The site on this target, a GIY-YIG homing endonuclease from Prolixibacteraceae, mixes charge with exposed hydrocarbon. A helix bearing Lys25, Glu27, Glu28 and Glu32 leads into a loop bearing Leu34 and Ile35, so a binder must cover nonpolar surface while leaving the neighbouring charges either paired or wet.

Target sequence: MYYSYVVYNLEHHRFHYGVCADIAKTEEAHNEGLIEETKGISPWNMVFHEAHPSKQHAIRRVIFYRTVGGQRFLKRQLHY

Starting antibody Fv: VH: EVQLVESGGGLVQPGRSLRLSCAASGFTIRKARMNWVRQAPGKGLEWVSGIFRSSGLTSYADSVQGRFTISRDNGKNSLYLQMNSLRAEDTALYFCAKYEYDPRRRRADLVWGQGTMVTVSS VL: QSELTQPRSVSGSPGQSVTISCTGSSSDVEFYEPMHWYQQHPGKAPKLLISGNTDRQSGVPDRFSGSKSGNTASLTISGLQAEDEADYYCQSYDPADSVWVFGTGTDVTVL

The predicted pose of the binder on its target:
Amino acid sequence: MYYSYVVYNLEHHRFHYGVCADIAKTEEAHNEGLIEETKGISPWNMVFHEAHPSKQHAIRRVIFYRTVGGQRFLKRQLHY
Amino acid sequence: EVQLVESGGGLVQPGRSLRLSCAASGFTIRKARMNWVRQAPGKGLEWVSGIFRSSGLTSYADSVQGRFTISRDNGKNSLYLQMNSLRAEDTALYFCAKYEYDPRRRRADLVWGQGTMVTVSS
Amino acid sequence: QSELTQPRSVSGSPGQSVTISCTGSSSDVEFYEPMHWYQQHPGKAPKLLISGNTDRQSGVPDRFSGSKSGNTASLTISGLQAEDEADYYCQSYDPADSVWVFGTGTDVTVL
Repeated sequence: MYYSYVVYNLEHHRFHYGVCADIAKTEEAHNEGLIEETKGISPWNMVFHEAHPSKQHAIRRVIFYRTVGGQRFLKRQLHY
Repeated sequence: EVQLVESGGGLVQPGRSLRLSCAASGFTIRKARMNWVRQAPGKGLEWVSGIFRSSGLTSYADSVQGRFTISRDNGKNSLYLQMNSLRAEDTALYFCAKYEYDPRRRRADLVWGQGTMVTVSS
Repeated sequence: QSELTQPRSVSGSPGQSVTISCTGSSSDVEFYEPMHWYQQHPGKAPKLLISGNTDRQSGVPDRFSGSKSGNTASLTISGLQAEDEADYYCQSYDPADSVWVFGTGTDVTVL
């Protein structure tokens, strides 16, 4: 089971999207500086995730999140 | 000065258990991500297990999942690796490693102990 | 199952430059995570040289430099010296599986 996920930094108003097998460990990995794109600022909060049967499905979903349609979808899901 | 001292290694028969200890000084073990890394004789480095600093969540390499347990004792400022159902392929020098990240400097602080040798042989 | 691949060995004469590559598997690893580099002399514990792709640790000579481009990280030793003869490992975090991954290791020989 893999997840496509979104973490958010409230102070800097930044999102990051990724793939993981464990939501809680991945949130902490962002906050421990293990992930390049999100290191250097904290805290990061897991605000959204979707389950997928494979890593490849989750990767495709993250690609979707980065599109205009994906951004619209996330805006509706997160109510912002 | 940050120091890590491993102990508890030795010669054991397959199927038996050992518990490794890692005594930390110069920092509070609860405030760092801690790892066990091993190296079989003549082989490369292999990550074994880690424990996240805030949550205490644990991760394991597939080769040890279900047999090894990482834990920490904050009162003794020590990290442990309980190794059950030992196999010959677990023979290695086992290192304790501290990882801490300073987000303001974007720098990691990574410290290793000297290792403790585990030999699994009949 | 993540893997970081390094050349088995690299050699150079004193004063030359050598470069060690570290490449993640194309199918399983998103490769933008910070890459760390370790030096290990025989019988010794590994020593961290470079953290976060490029950050040289205190006491590490300027001839050691790290870089990352796309899916490949590199350690360059310029002005190779006899004491640089050792094994070198890259290491990163695999966020998909929440594990640390070491490279396969590279034996550097000074001719």

Binder residues are labelled heavy or light, and unlabelled residues are the target's. Numbering is sequential along each chain, with no antibody scheme applied. At the start, CDR-H2 lies along the helix, CDR-H3 reaches toward Lys39 and Gly40, and the light chain covers Ile35 and extends to Ala21 and Tyr2. All structures and effects described here are a structural model's predictions, plausible but untested by experiment.

## Trial 1

Heavy Ser55Lys, Ser59Trp and Tyr99Met together give a large predicted loss against the starting design. The original side chains hydrogen-bond to Glu28, Lys25 and the Gly33 backbone, respectively. Removing their hydroxyls may be the cost, but the variant cannot be placed reliably on the target, and no replacement can be blamed alone.

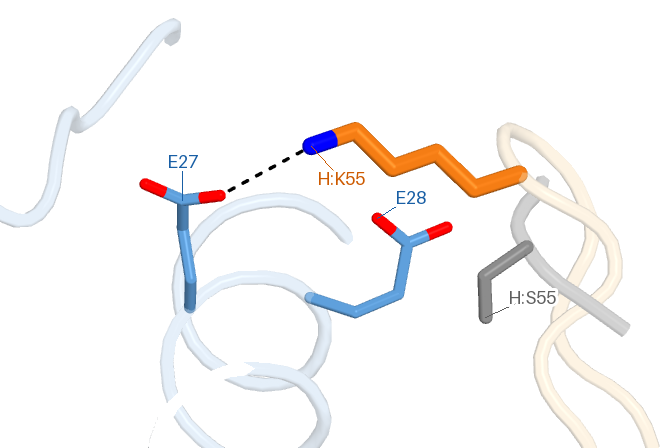
Heavy Ser55Lys beside Glu27 and Glu28, with the old side chain in gray, the new one in orange and target residues in blue. Throughout, dashed lines are the polar contacts of just the one model drawn; the text follows the consensus of the predictions, so the two can differ.

## Trial 2

With heavy Arg106Asp and light Tyr93Ile and Ala96Trp, the design is predicted to bind far worse. Heavy Arg106 sits close to the like charge of Lys39, but also rests against it and bonds to its backbone. Light Tyr93 covers Ala29 and Leu34. Any relief of repulsion seems outweighed, though no dependable complex emerges to show how.

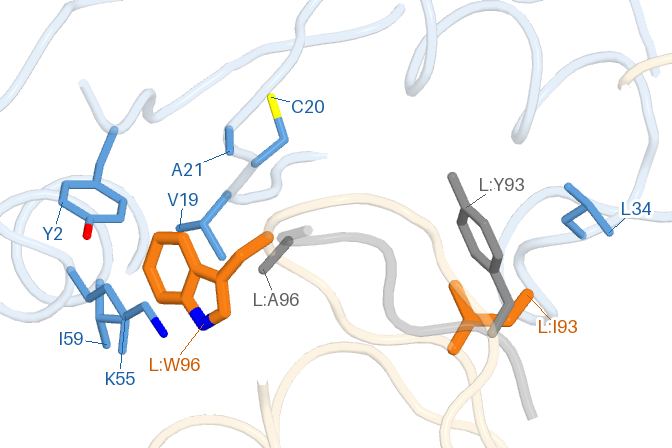
Light Ala96Trp and Tyr93Ile, with Tyr2, Val19, Cys20, Ala21 and Leu34.

## Trial 3

Light Ala96Leu alone is predicted to be harmless, with no gain. Leucine keeps the backbone hydrogen bond to Ala21 and adds packing against Tyr2, Val19, Cys20 and Lys55, while light Asp97 loses its bond to Tyr2. These changes may cancel. The starting design remains the running best.

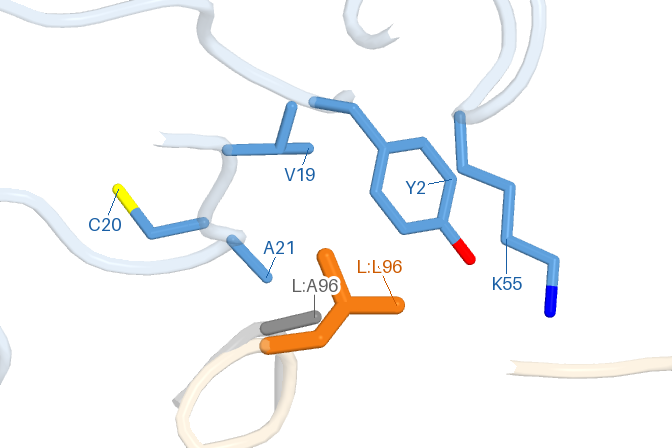
Light Ala96Leu among Tyr2, Val19, Cys20, Ala21 and Lys55.

## Trial 4

Heavy Pro103Tyr is predicted to be harmful. Proline touches Gly40, whereas tyrosine also reaches Lys39 and hydrogen-bonds to the Asn31 backbone. The contacts do not explain the loss, although proline's rigidity may help shape CDR-H3.

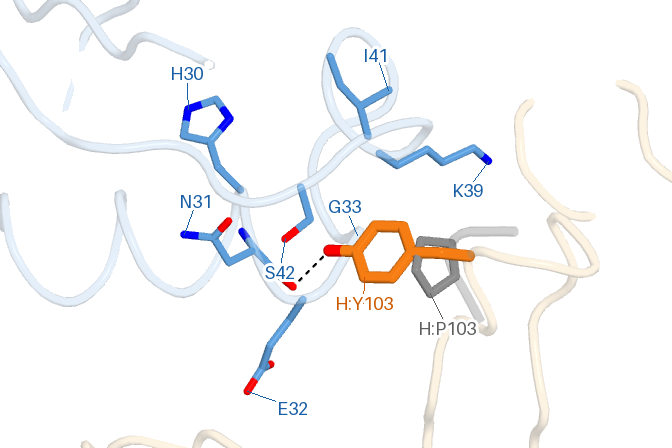
Heavy Pro103Tyr near Asn31, Glu32, Gly33 and Lys39.

## Trial 5

Light Pro34Gly, Ala96Leu and Asp97Asn bring a large predicted loss. In the running best, light Pro34 rests on Ile35 and Glu36, and light Asp97 bonds to Tyr2. The variant finds no convincing position on the target. Since the leucine is tolerated alone, suspicion falls on the flexible glycine, the asparagine or the combination.

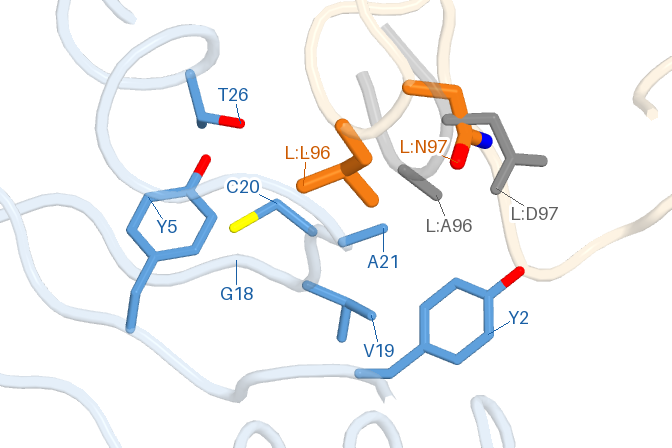
Light Ala96Leu and Asp97Asn, laid onto the earlier design's pose, near Tyr2, Val19, Cys20 and Ala21.

## Trial 6

Combining heavy Phe52Pro and Tyr99Arg with light Glu33Lys is predicted to be very harmful. Heavy Phe52 lies across Lys25, Glu28, Ala29 and Glu32, heavy Tyr99 touches Leu34, and light Glu33 meets Ile35 and Glu36. Losing both aromatic rings while reversing a charge plausibly disturbs much of the interface, but the new arrangement is too uncertain to read.

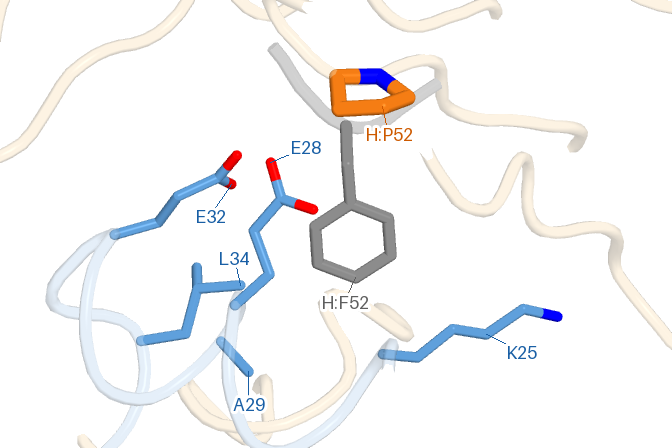
Heavy Phe52Pro, laid onto the earlier design's pose, with Lys25, Glu28, Ala29, Glu32 and Leu34.

## Trial 7

Heavy Tyr101Gln gives a predicted gain and becomes the running best. Tyrosine lies against Glu32, Gly33 and Lys39 and bonds to the Gly40 backbone, while glutamine only grazes this region. Elsewhere, heavy Arg33 gains a salt bridge to Glu32 and contact with Leu34, and light Tyr93 reaches Ile35, although heavy Tyr99, heavy Pro103 and light Pro34 lose some packing. The benefit is probably indirect: removing a bulky ring may let its neighbours settle more favorably.

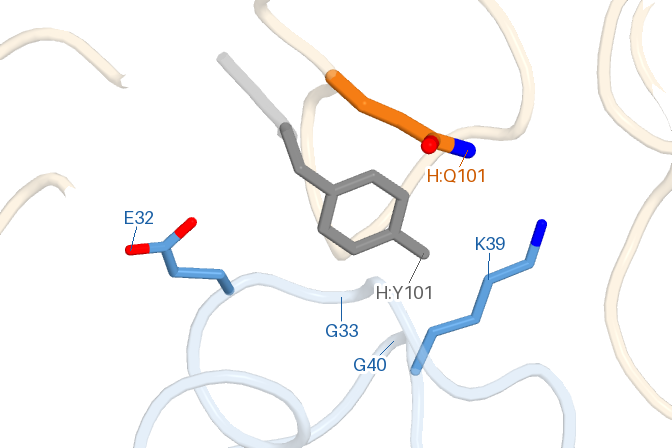
Heavy Tyr101Gln with Glu32, Gly33, Lys39 and Gly40.

## Trial 8

Adding heavy Phe52Tyr to the new running best causes a large predicted loss. Only a hydroxyl is added to the ring that lies on the helix, yet the model no longer settles on a complex. That suggests a snug site with little tolerance for a polar tip.

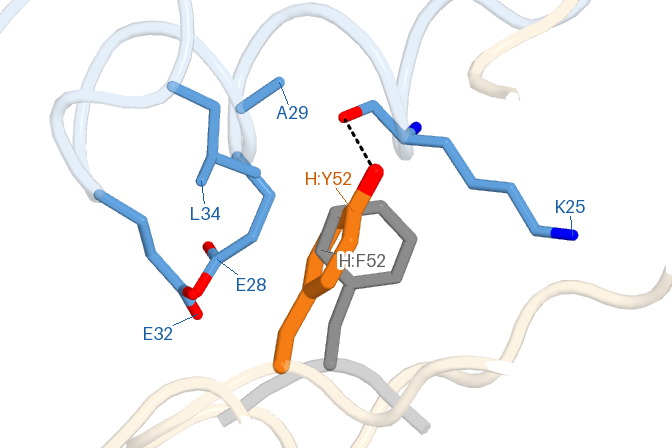
Heavy Phe52Tyr with Lys25, Glu28, Ala29, Glu32 and Leu34.

## Trial 9

The variant with heavy Ser55Arg, heavy Ser59Thr and light Tyr32Trp is predicted to bind better, and all three replacements join the running best. Arginine gives up serine's side-chain bond to Glu28 but keeps the backbone bond, lies along that glutamate and forms a salt bridge with Glu27. Threonine exchanges a hydrogen bond to Lys25 for packing, and heavy Phe52 now reaches Leu34. Light position 32 makes no lasting target contact with either ring. A long cation suits this acidic helix, but the trial does not isolate its contribution.

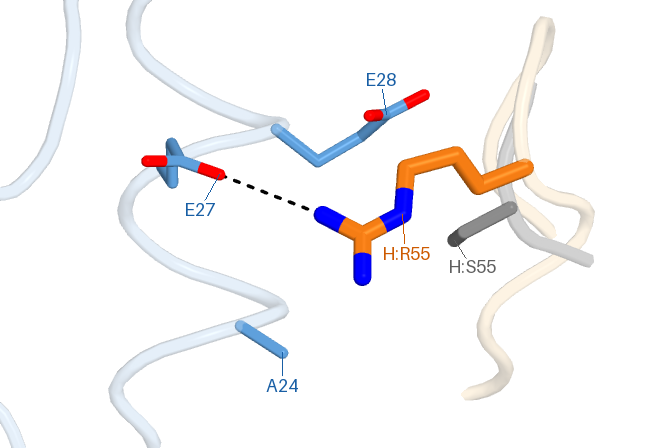
Heavy Ser55Arg beside Ala24, Glu27 and Glu28.

## Trial 10

Heavy Phe52Tyr, tried on this updated background, is again predicted to be very harmful. Here the contacts can be read: tyrosine stays on Lys25, Glu28, Ala29 and Glu32 but loses Leu34. That is a small change for so large an effect, so the cost of stripping water from an unpaired hydroxyl may contribute.

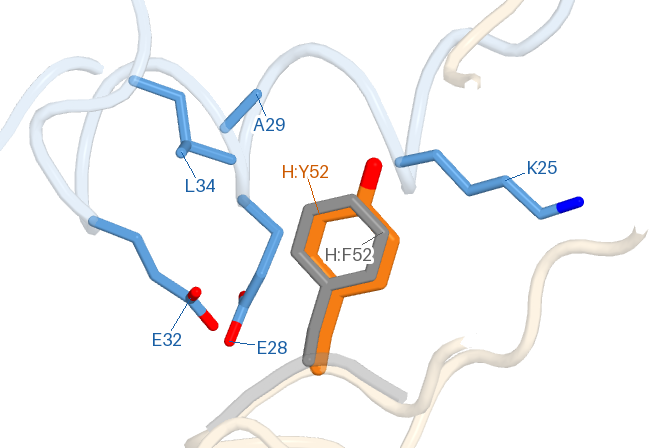
Heavy Phe52Tyr shown against Lys25, Glu28, Ala29, Glu32 and Leu34.

## Trial 11

Heavy Phe52Tyr and Gln101Tyr, together with light Ala96Leu, produce a large predicted loss. No trustworthy binding geometry results. The variant alters the ring covering the helix and Leu34 and also undoes the helpful replacement of trial 7, so both heavy-chain changes are plausible causes.

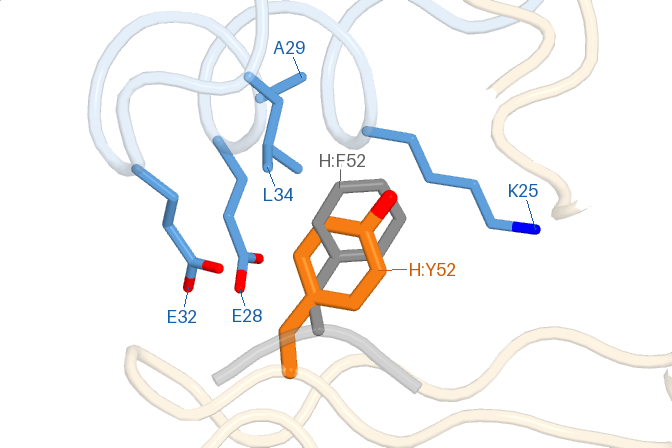
Heavy Phe52Tyr in this combination, with Lys25, Glu28, Ala29, Glu32 and Leu34.

## Trial 12

Heavy Thr59Ser, heavy Pro103Tyr and light Ala96Leu leave predicted binding about level and are not kept. Serine regains its bond to Lys25, tyrosine meets Gly33 and Lys39 where proline no longer makes stable contact, and leucine packs as in trial 3. Meanwhile, the bonds from light Asp97 to Tyr2 and from the heavy Arg55 backbone to Glu28 disappear. Heavy Pro103Tyr is harmful alone in trial 4, so its effect appears to depend on context.

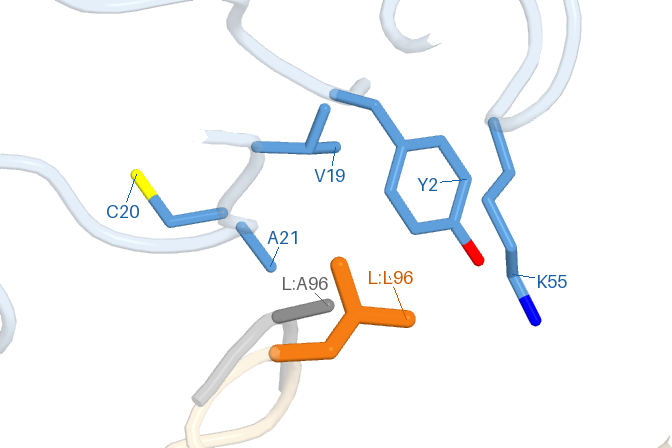
Light Ala96Leu with Tyr2, Val19, Cys20, Ala21 and Lys55.

## Trial 13

Heavy Arg33Leu is predicted to be neutral, and the running best keeps arginine. Leucine preserves contact with Leu34 but cannot form the salt bridge to Glu32. Heavy Tyr99 returns to Leu34, and heavy Ser54 and heavy Gln101 gain hydrogen bonds to Glu32 and Gly33, respectively. The salt bridge thus seems dispensable, perhaps because these contacts compensate.

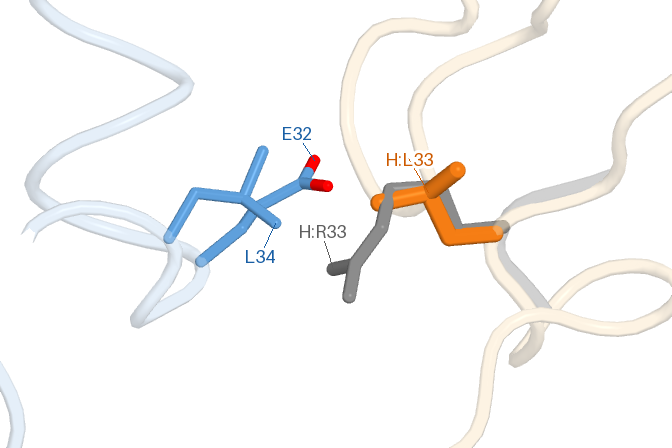
Heavy Arg33Leu beside Glu32 and Leu34.

## Trial 14

Light Pro34Gly, Ala96Leu and Asp97Asn return on the current running best, and the variant is predicted to bind worse. Glycine loses proline's contact with Glu36, asparagine lets go of Tyr2, and heavy Phe52 slips off Leu34. Leucine packs as before. Because the Tyr2 bond is also lost without net harm in trials 3 and 12, a loosened CDR-L1 is a reasonable, though unproven, explanation.

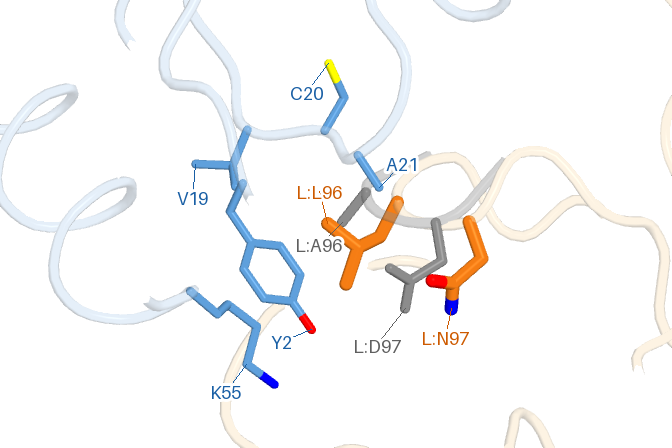
Light Ala96Leu and Asp97Asn with Tyr2, Val19, Cys20, Ala21 and Lys55.

## Trial 15

Heavy Ser54Arg, heavy Arg55Thr and light Pro34Gly add up to a large predicted loss. Heavy Ser54 bonds to Glu28 through both backbone and side chain, whereas arginine there merely brushes Glu28 and Glu32. Threonine still touches Glu28 but offers no salt bridge to Glu27, and glycine hardly reaches Glu36. Net charge is unchanged, which suggests that the placement of polar groups matters, though the glycine may share the blame.

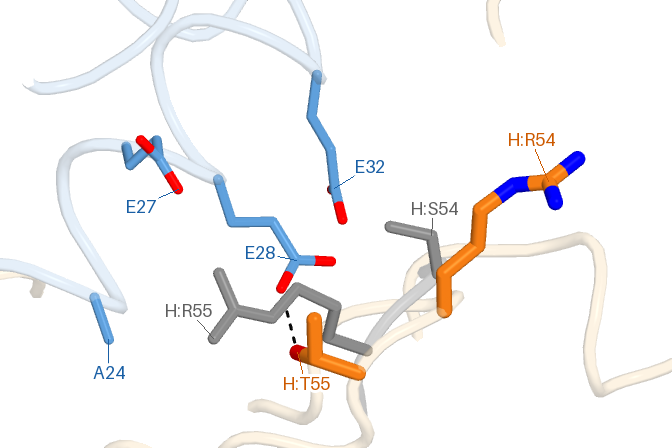
Heavy Arg55Thr and Ser54Arg with Ala24, Glu27, Glu28 and Glu32.

## Trial 16

With heavy Arg33Gln, Phe52Tyr and Ser54Asn, the antibody is predicted to bind far worse. The original residues engage Glu28, Glu32 and Leu34, among others. None of their replacements holds a consistent contact, and the binder shifts on the target. Heavy Phe52Tyr could be sufficient, given its effect alone, but the other replacements may add to the damage.

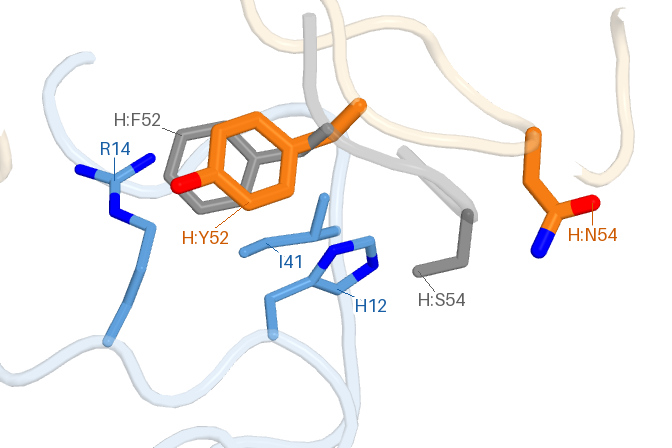
Heavy Phe52Tyr and Ser54Asn, with the old binder laid onto the new pose, near His12, Arg14 and Ile41.

## The resulting design

The overall best is the design from trial 9, carrying heavy Ser55Arg, Ser59Thr and Tyr101Gln and light Tyr32Trp. It is predicted to bind far better than the start, and its interface is modelled with confidence.

Final sequence: VH: EVQLVESGGGLVQPGRSLRLSCAASGFTIRKARMNWVRQAPGKGLEWVSGIFRSRGLTTYADSVQGRFTISRDNGKNSLYLQMNSLRAEDTALYFCAKYEQDPRRRRADLVWGQGTMVTVSS VL: QSELTQPRSVSGSPGQSVTISCTGSSSDVEFWEPMHWYQQHPGKAPKLLISGNTDRQSGVPDRFSGSKSGNTASLTISGLQAEDEADYYCQSYDPADSVWVFGTGTDVTVL

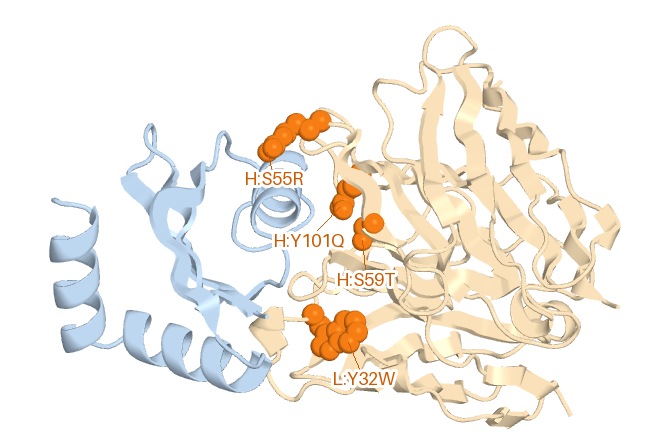
The whole final complex, with the target in pale blue, the binder in pale orange and side chains that differ from the start as orange spheres.

Along the helix, the predictions favor a nonpolar aromatic ring with well-placed polar groups beside it. Heavy position 52 is best left as phenylalanine, spanning the helix and Leu34. Small heavy Ser54 hydrogen-bonds to Glu28, and long heavy Arg55 reaches Glu27, although both are tested only in combinations. Heavy Leu57 and Thr59 rest on Lys25, and serine also appears acceptable at heavy 59. Heavy 33 accepts arginine or leucine, both of which cover Leu34, and heavy 101 does better with glutamine than tyrosine.

On the light chain, the favored design keeps Tyr93, Pro95 and Trp100 as nonpolar cover for the target's Leu34 and Ile35. Light Glu33 and Pro34 meet the target's Glu36, and light 96 bonds to Ala21 through its backbone as either alanine or leucine.

The predictions argue most firmly against tyrosine at heavy 52. More tentatively, they disfavor glycine at light 34 and moving the arginine from heavy 55 to 54. Extra contacts are a poor reason to enlarge a side chain here, since those made by heavy Tyr103 and light Leu96 bring no predicted gain.